A tryptophan in a loop of the target, a BP74 N-terminal domain-containing protein from Imperialibacter, offered its broad indole ring to both chains of an antibody Fv, amid acidic and hydrophobic neighbours. All structures and binding effects described here were computed and await testing by experiment.

Target sequence: MSIRHFFILLLSGLALAGCGVTDDDIPKNETTVFFLVTEFGAEKGDSYILPLSSAEDIAKARAIVADRNNEALDRLVVAKVAATDGTETYLNKDLLRNVTWSWKVTEFSGFAGSTIEILDGGPQDVENDMDWWFDNTGQEEGTGNIGFWGYTVQREVSPEEIKK

Starting antibody: VH: EVQLVQSGAEVKKPGASVKVSCKASGYTFTRRSIHWVRQAPGQGLEWIGGIKPYSGYTFYRRKFQGRVTMTADTSTSTVYMELSSLRSEDTAVYYCARTLLYSKDFDYWGQGTLVTVSS VL: DVQVTQSPSSLSASVGDRVTITCRSSESILNIFGKNLLSWYLHKPGKAPQLLIYEASKRLSGVPDRFSGSGSGTDFTLTISSLQPEDFATYYCQQAFSFPLTFGQGTKVEIK

The predicted pose of the binder on its target:
């Protein structure tokens, strides 16, 4: 029943007053904050977008960004993922490489300890074998989970930067 | 065919450093992490640490933190492990190993590199 | 740190015998995806270790079906249903659940 579990409704179309295409490109929900997720300390590599709508989750993400060298923080991103339908232009963005994924985060599950419940692999591995990934990590048809070791929030990103 | 080929045996004095190479072939080098495991004479297997070659991200066992450095050169598909401030207890065969896709189990191993530390 | 402990430390067996080795982890290694992250290796002197079993029960491609793994949570078993001459070796379990990755102390399987 949590409205935050399907923030896509909040991200994709709260205001449709004659500007639908551009409104669909950038979420109009002021309570949603977007974070770039990368491997900690990496200058290159894959990335993905983590939308957060809970004030508690946003505060945790900001604390992780502000104290990047604190290895004691639970900072590994655990989330649910699903395939995109091709209509989204920002939630499936690999911002570092300026390309798109065929999948997106659909639900944030939490921050975990950097050393526990680790999957090897990264965002490209989901892209390369989505059916396997969903079948082996998901609880429901067409969904999967991610928790790549070393991946955490790097910084906040603006809707304009995501769309660019 | 997947192969991991390591550099040859080394003899070092206490206090020196050693740098062991591990050249990978037969797979997409950047898609699997590489880990180092050693075996001292008469002892079991001991994990040292691992590296993700694409990003350079590393994680080391605490007892080696500050003495070990792992690096990757994607242009040559080679991982390096450097261990400094060597002690006689560091005498061991050092293996590099590749993870299975999606797990930290090691499906392919290098042939091993004997490092002998003697005064 | 998650520790894994093997039993027995060594055993003597004949070709054709059924061999059972146990591995116990200091805490559950069942991950949030429902996978038990326990592996088994065969190791002979002068050779690299060989992966046999991963995720507690999955046999690596090319590993003979006489090798099987079972267990969950903290208690795991490697079984060799009919020991062959090439199976005399030291066997290690390894947890892949959390860093540091850790190996059991080994079980030496010797010819009787």
């Amino acid at each position: 029943m949590s409205i935050r579990h399907f923030f896509i409704l909040l991200l994709s179309g709260l205001a449709l007053a004659g500007c639908g295409v551009t409104d669909d490109d950038i979420p109009k929900n002021e309570t949603t904050v977007f974070f770039l997720v990368t491997e900690f300390g990496a200058e290159k590599g894959d990335s993905y977008i983590l939308p957060l709508s809970s004030a508690e989750d946003i505060a945790k993400a900001r604390a992780i960004v502000a104290d990047r060298n604190n290895e004691a923080l639970d900072r590994l991103v655990v989330a649910k993922v699903a395939a995109t339908d091709g209509t989204e232009t920002y939630l499936n963005k690999d911002l570092l490489r300026n390309v798109t994924w065929s999948w997106k985060v659909t639900e944030f599950s939490g921050f975990a300890g950097s050393t526990i419940e680790i999957l090897d692999g990264g965002p490209q591995d989901v892209e390369n074998d989505m059916d396997w990934w969903f079948d082996n990590t998901g609880q429901e048809e067409g969904t999967g989970n991610i928790g790549f070791w070393g991946y955490t929030v790097q910084r906040e990103v603006s809707p304009e930067e995501i769309k660019k | 065919e997947v192969q991991l080929v390591q550099s040859g045996a080394e003899v070092k004095k206490p206090g020196a450093s050693v740098k062991v190479s591990c050249k990978a072939s037969g797979y997409t080098f950047t898609r699997r992490s590489i880990h180092w495991v050693r075996q001292a004479p008469g002892q079991g297997l001991e994990w040292i640490g691992g590296i993700k070659p694409y990003s350079g991200y590393t994680f080391y066992r605490r007892k080696f933190q500050g003495r070990v450095t792992m690096t990757a050169d994607t242009s040559t598909s080679t991982v390096y492990m450097e261990l400094s401030s060597l002690r006689s207890e560091d005498t061991a065969v050092y293996y590099c190993a590749r993870t299975l896709l999606y797990s930290k189990d090691f499906d392919y191993w290098g042939q091993g590199t004997l490092v002998t530390v003697s005064s | 740190d998650v520790q894994v402990t093997q039993s027995p430390s060594s055993l003597s067996a004949s070709v054709g015998d059924r061999v059972t080795i146990t591995c116990r982890s200091s805490e559950s290694i069942l991950n949030i995806f429902g996978k038990n992250l326990l592996s088994w290796y065969l190791h002979k002197p002068g050779k690299a270790p060989q992966l046999l079993i991963y995720e507690a029960s999955k046999r690596l491609s090319g590993v003979p079906d006489r090798f099987s793994g079972s267990g969950s949570g903290t208690d795991f078993t490697l079984t060799i249903s009919s020991l062959q001459p090439e199976d005399f070796a030291t066997y290690y379990c390894q947890q892949a659940f959390s860093f540091p990755l850790t190996f059991g102390q080994g079980t030496k399987v010797e010819i009787k």

Numbering runs sequentially along each chain; H: and L: mark the antibody's heavy and light chains, and target residues carry no prefix. Each step was compared with the baseline, the highest-ranked design up to that point.

## Step 1: H:Lys52 and L:Phe33

H:Lys52Val + L:Phe33Tyr ranked far lower than the starting design. The lysine had formed a salt bridge with Glu39 and a hydrogen bond to the Trp149 backbone, while the phenylalanine lay against Leu119, Thr137 and Asn145. Valine cannot supply those polar bonds, but the variant could not be placed reliably, and neither swap was tested alone.

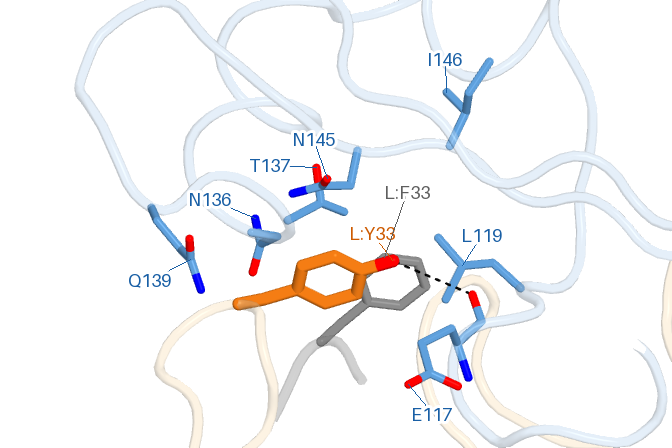
L:Phe33Tyr near Leu119, Thr137 and Asn145, with the old side chain gray, the new one orange and target residues blue. Throughout, dashed lines are the polar contacts of just the one model drawn; a bond that most other predictions lack is treated as absent in the text.

## Step 2: H:Lys104

H:Lys104His ranked higher and became the baseline. Lysine had rested against Asp120; histidine kept that contact and also reached Trp149. Its flat ring may have filled the space beside the indole better.

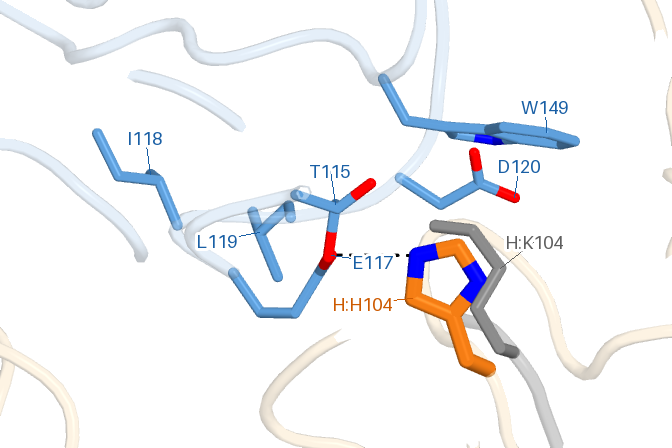
H:Lys104His beside Asp120 and Trp149.

## Step 3: L:Phe99

With L:Phe99Met, the design ranked lower. Phenylalanine had touched Thr115 and Trp149, whereas methionine retained only Trp149. A flexible chain probably covered this surface less fully than a ring.

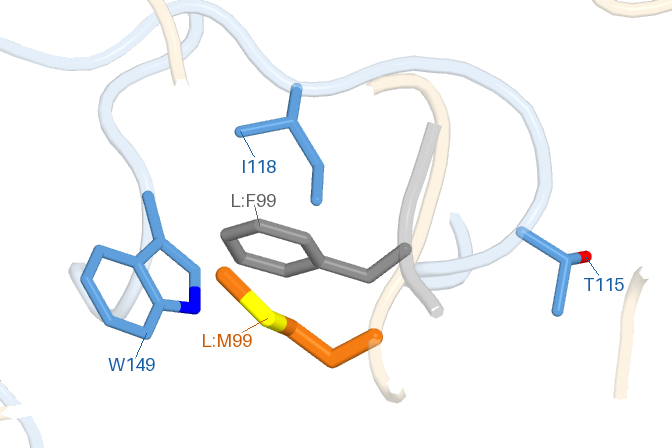
L:Phe99Met near Thr115 and Trp149.

## Step 4: L:Phe99

L:Phe99Pro also ranked lower. Proline made no lasting contact with the target, and H:Tyr57 lost its packing against Trp149, again suggesting that this site favored a large aromatic side chain.

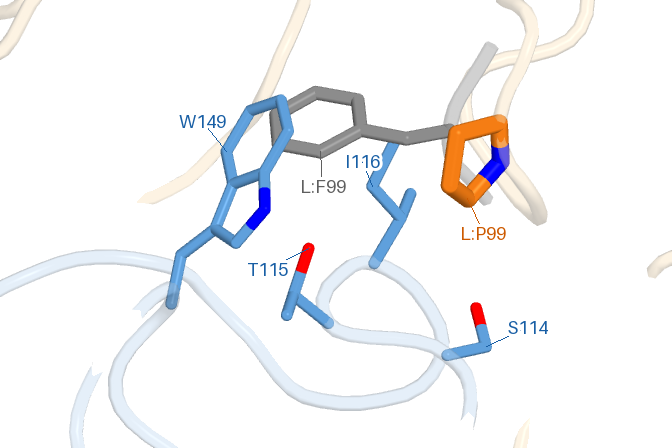
L:Phe99Pro with Thr115, Ile116 and Trp149.

## Step 5: H:Arg31 and H:Lys52

H:Arg31His + H:Lys52Phe ranked far lower. The arginine had paired with Asp125 and Asp129, and the lysine with Glu39. Removing positive charges opposite an acidic surface was a plausible cause, although no dependable model of the complex emerged to show it.

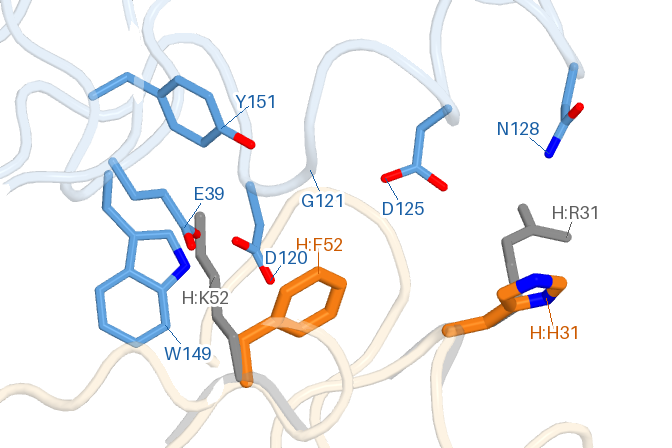
H:Arg31His + H:Lys52Phe laid onto the earlier design's pose, near Glu39, Asp125 and Trp149.

## Step 6: H:Lys52 and H:Phe59

The pair H:Lys52Asn + H:Phe59Trp likewise ranked far lower. Both original residues had contacted Trp149, and the variant's placement was uncertain. Every variant lacking H:Lys52 fared badly, which pointed to its long, charged side chain, though each also carried a second swap.

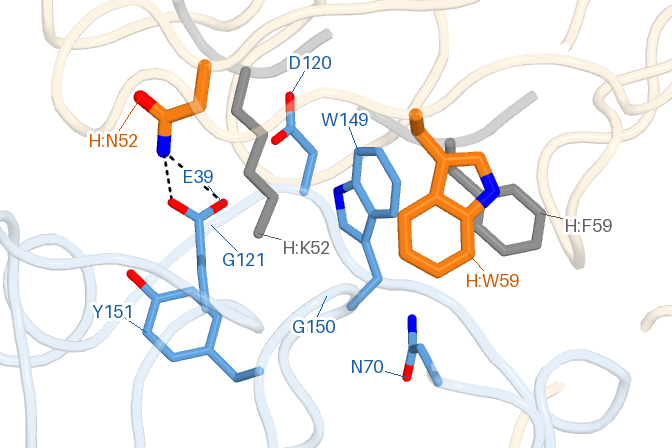
H:Lys52Asn + H:Phe59Trp around Glu39, Asp120 and Trp149.

## Step 7: H:Tyr54 and H:Tyr102

H:Tyr54Asn + H:Tyr102Met ranked higher, and both swaps were carried forward. H:Tyr54 had leaned on Gly45; asparagine instead met Glu39 and hydrogen-bonded to the Lys44 backbone. H:Met102 preserved the backbone bond to Asp120 and the packing against Trp132 and Trp133, but exchanged Asp125 and Asp129 for Asn136 and Thr137. Meanwhile, the H:Lys52 salt bridge moved from Glu39 to Asp120. Either swap could have improved the fit, and this step did not separate them.

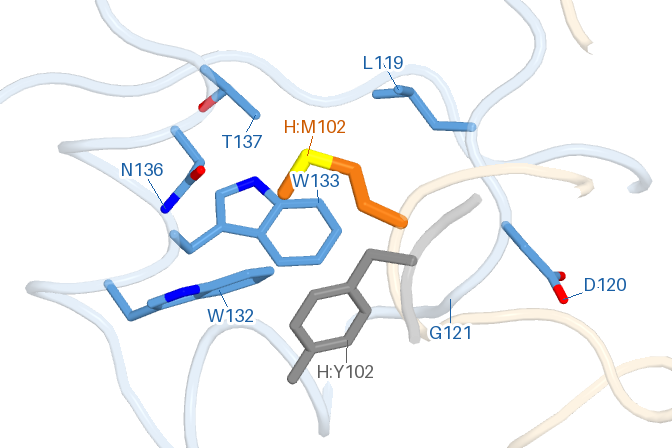
H:Tyr102Met among Trp132, Trp133, Asn136 and Thr137.

## Step 8: H:Asn54

H:Asn54Arg ranked lower than the new baseline. Arginine settled against Gly45, giving up the Glu39 packing and the Lys44 backbone bond, although H:Lys52 regained its bridge to Glu39. A short amide apparently suited this loop better than a long cation.

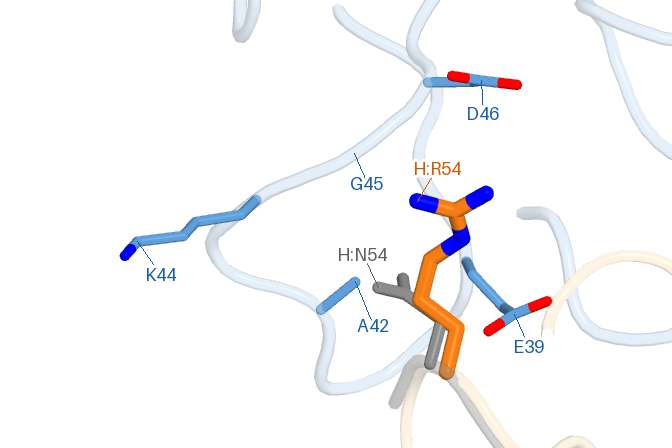
H:Asn54Arg near Glu39, Lys44 and Gly45.

## Step 9: L:Ile32

L:Ile32Asn ranked about level and was not kept. Isoleucine had touched Phe7 and Glu117 and made a backbone hydrogen bond to Gln139, whereas asparagine only grazed Gln139. The contacts did not explain why this loss cost so little.

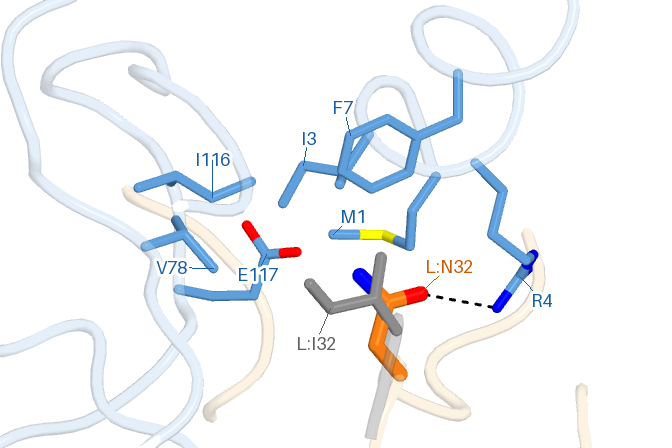
L:Ile32Asn with Phe7, Val78 and Glu117.

## Step 10: H:His104

The reversion H:His104Lys ranked higher and entered the baseline. Histidine had packed against Ile118, Asp120 and Trp149. Lysine kept the Trp149 contact and formed salt bridges with Glu117 and Asp120, which it had not made in the starting design. H:Ser33 and H:Thr99 lost their hydrogen bonds to Asp120, while L:Phe97 gained a backbone bond with Glu117. The swaps of step 7 had presumably altered the fit enough for the charge to be used, reversing the preference seen in step 2.

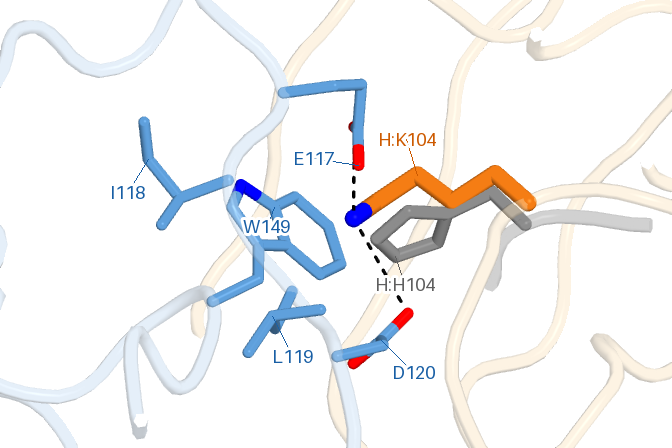
H:His104Lys beside Glu117, Asp120 and Trp149.

## Step 11: H:Thr99

The design carrying H:Thr99His ranked lower. Histidine hydrogen-bonded to Asp120, which threonine had only brushed, but the backbone bonds from H:Leu101 to Gly121 and H:Met102 to Asp120 disappeared, as did the bridge from H:Arg31 to Asp125. The larger ring may have displaced CDR-H3.

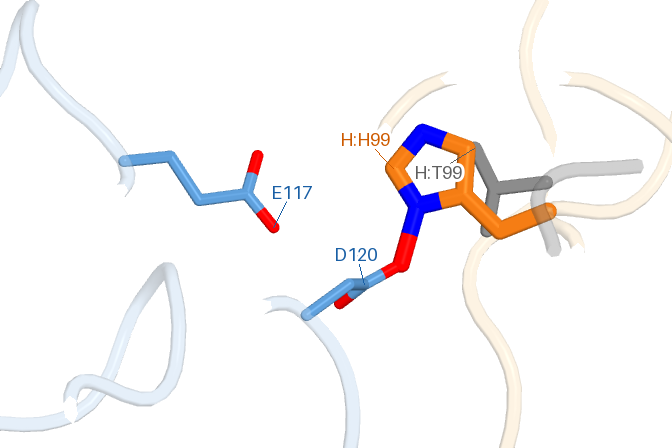
H:Thr99His near Glu117 and Asp120.

## Step 12: L:Lys35

L:Lys35Val ranked lower. Lysine had donated a hydrogen bond to the Asn136 backbone; valine, short and nonpolar, found no stable partner. H:Met102 also lost contact with Asn136, suggesting that the lysine helped hold the antibody against this helix.

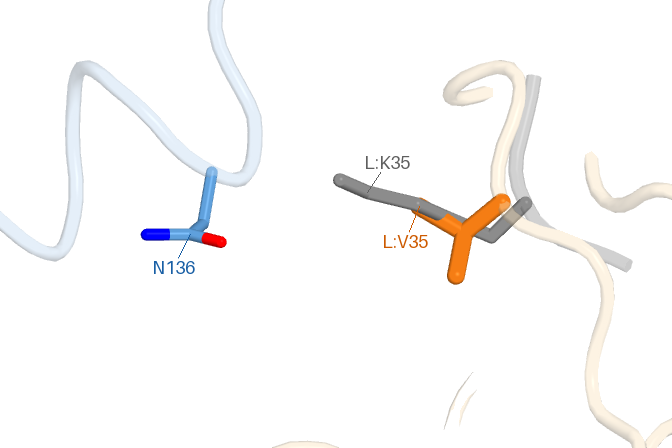
L:Lys35Val next to Asn136.

## Step 13: H:Met102

H:Met102Tyr, another reversion, ranked far lower. Tyrosine recovered its contacts with Asp125 and Asp129, including a hydrogen bond to the latter, but abandoned Asn136 and Thr137. H:Asn54 and H:Ser55 also lost contacts with Glu39. This single swap isolated the value of methionine in this background, where its flexible chain probably followed the helix better than a rigid ring.

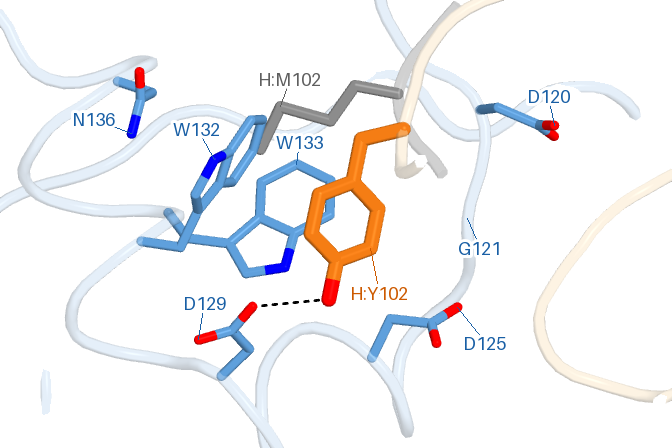
H:Met102Tyr among Asp125, Asp129, Trp132 and Trp133.

## Step 14: H:Ser55

With H:Ser55Leu, the antibody ranked far lower. Serine had hydrogen-bonded to Glu39 through both side chain and backbone. Leucine touched Glu39, Gly41 and Ala42 without making either bond, and H:Asn54 let go of the Lys44 backbone. Extra nonpolar contact seemed a poor substitute for a small hydroxyl beside a carboxylate.

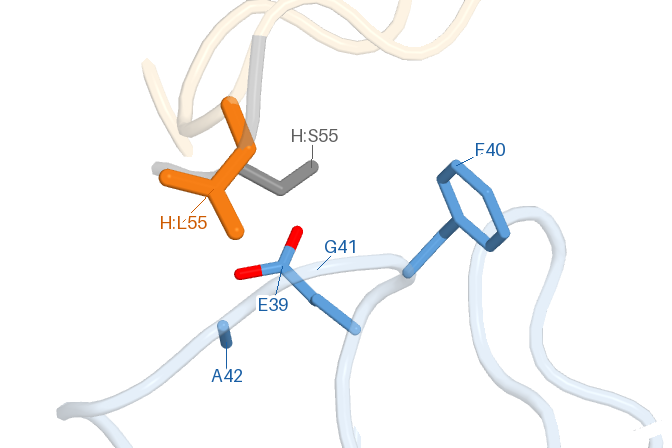
H:Ser55Leu beside Glu39, Gly41 and Ala42.

## Step 15: L:Ala96

L:Ala96Val ranked lower. Both residues made only marginal contact with Glu117, but with valine present H:Lys104 lost its salt bridge to Asp120. The added bulk may therefore have acted indirectly, by shifting that lysine.

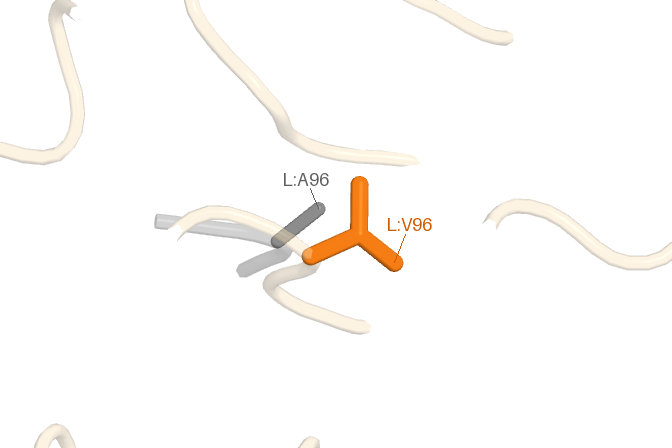
L:Ala96Val, with no target residue close enough to be drawn.

## Step 16: L:Ile32 and L:Phe33

Together, L:Ile32Gln + L:Phe33Asn ranked far lower. The original pair had covered Phe7, Ile118, Leu119 and Asn145. The amides made hydrogen bonds involving Glu117, Gln139 and Asn145, but the hydrophobic contacts vanished, along with the bridge from H:Lys104 to Glu117. The new bonds apparently failed to compensate, though each swap's share remained unresolved.

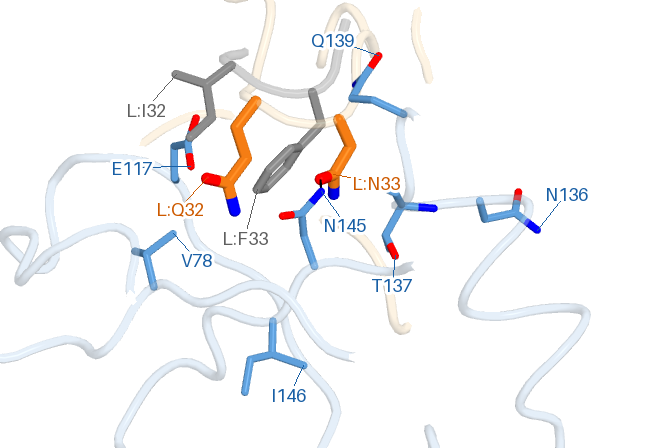
L:Ile32Gln + L:Phe33Asn near Glu117, Gln139 and Asn145.

## Step 17: H:Lys104

H:Lys104Pro ranked lower. Proline merely skimmed Ile118, forfeiting the bridges to Glu117 and Asp120 and the Trp149 contact. H:Met102 also lost its backbone bond to Asp120, perhaps because proline constrained the loop.

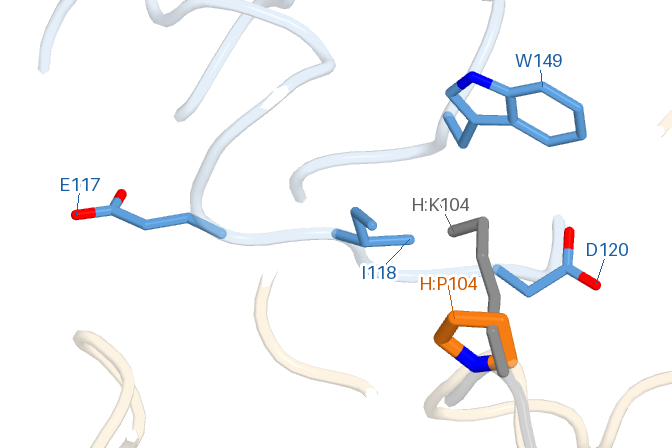
H:Lys104Pro with Glu117, Ile118, Asp120 and Trp149.

## The resulting design

The best design was the baseline set in step 10, which ranked far higher than the start and had a confidently predicted interface. With H:Lys104 restored, it differed from the start only by H:Tyr54Asn + H:Tyr102Met.

Final antibody: VH: EVQLVQSGAEVKKPGASVKVSCKASGYTFTRRSIHWVRQAPGQGLEWIGGIKPNSGYTFYRRKFQGRVTMTADTSTSTVYMELSSLRSEDTAVYYCARTLLMSKDFDYWGQGTLVTVSS VL: DVQVTQSPSSLSASVGDRVTITCRSSESILNIFGKNLLSWYLHKPGKAPQLLIYEASKRLSGVPDRFSGSGSGTDFTLTISSLQPEDFATYYCQQAFSFPLTFGQGTKVEIK

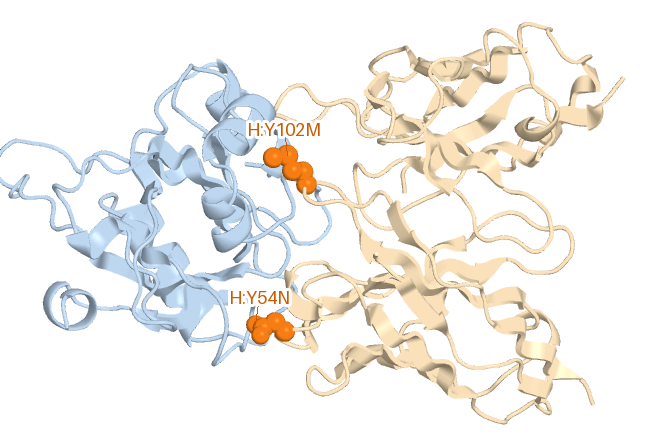
The final complex, with the target pale blue, the antibody pale orange and the side chains from H:Tyr54Asn + H:Tyr102Met as orange spheres.

## What the target favored

The predictions favored lysines at H:52 and H:104, long enough to lie against Trp149 while pairing with Asp120 and, for H:104, Glu117. The preference at H:104 depended on its surroundings, since histidine ranked higher while H:54 and H:102 were still tyrosines. The best modelled fit also placed a flexible, hydrophobic methionine at H:102 against Trp132, Trp133, Asn136 and Thr137, and small polar residues at H:54 and H:55 beside Glu39. In the light chain, the predictions favored phenylalanine at L:99 against Thr115 and Trp149, lysine at L:35 to reach Asn136, and hydrophobic cover for Ile118 and Leu119, probably chiefly from L:Phe33.

They disfavored added bulk at H:55, H:99 and L:96, arginine at H:54, proline at L:99 or H:104, and every combination that removed H:Lys52. A new hydrogen bond was not predicted to help when it came at the expense of hydrophobic packing or the backbone pairing of CDR-H3 with Asp120 and Gly121.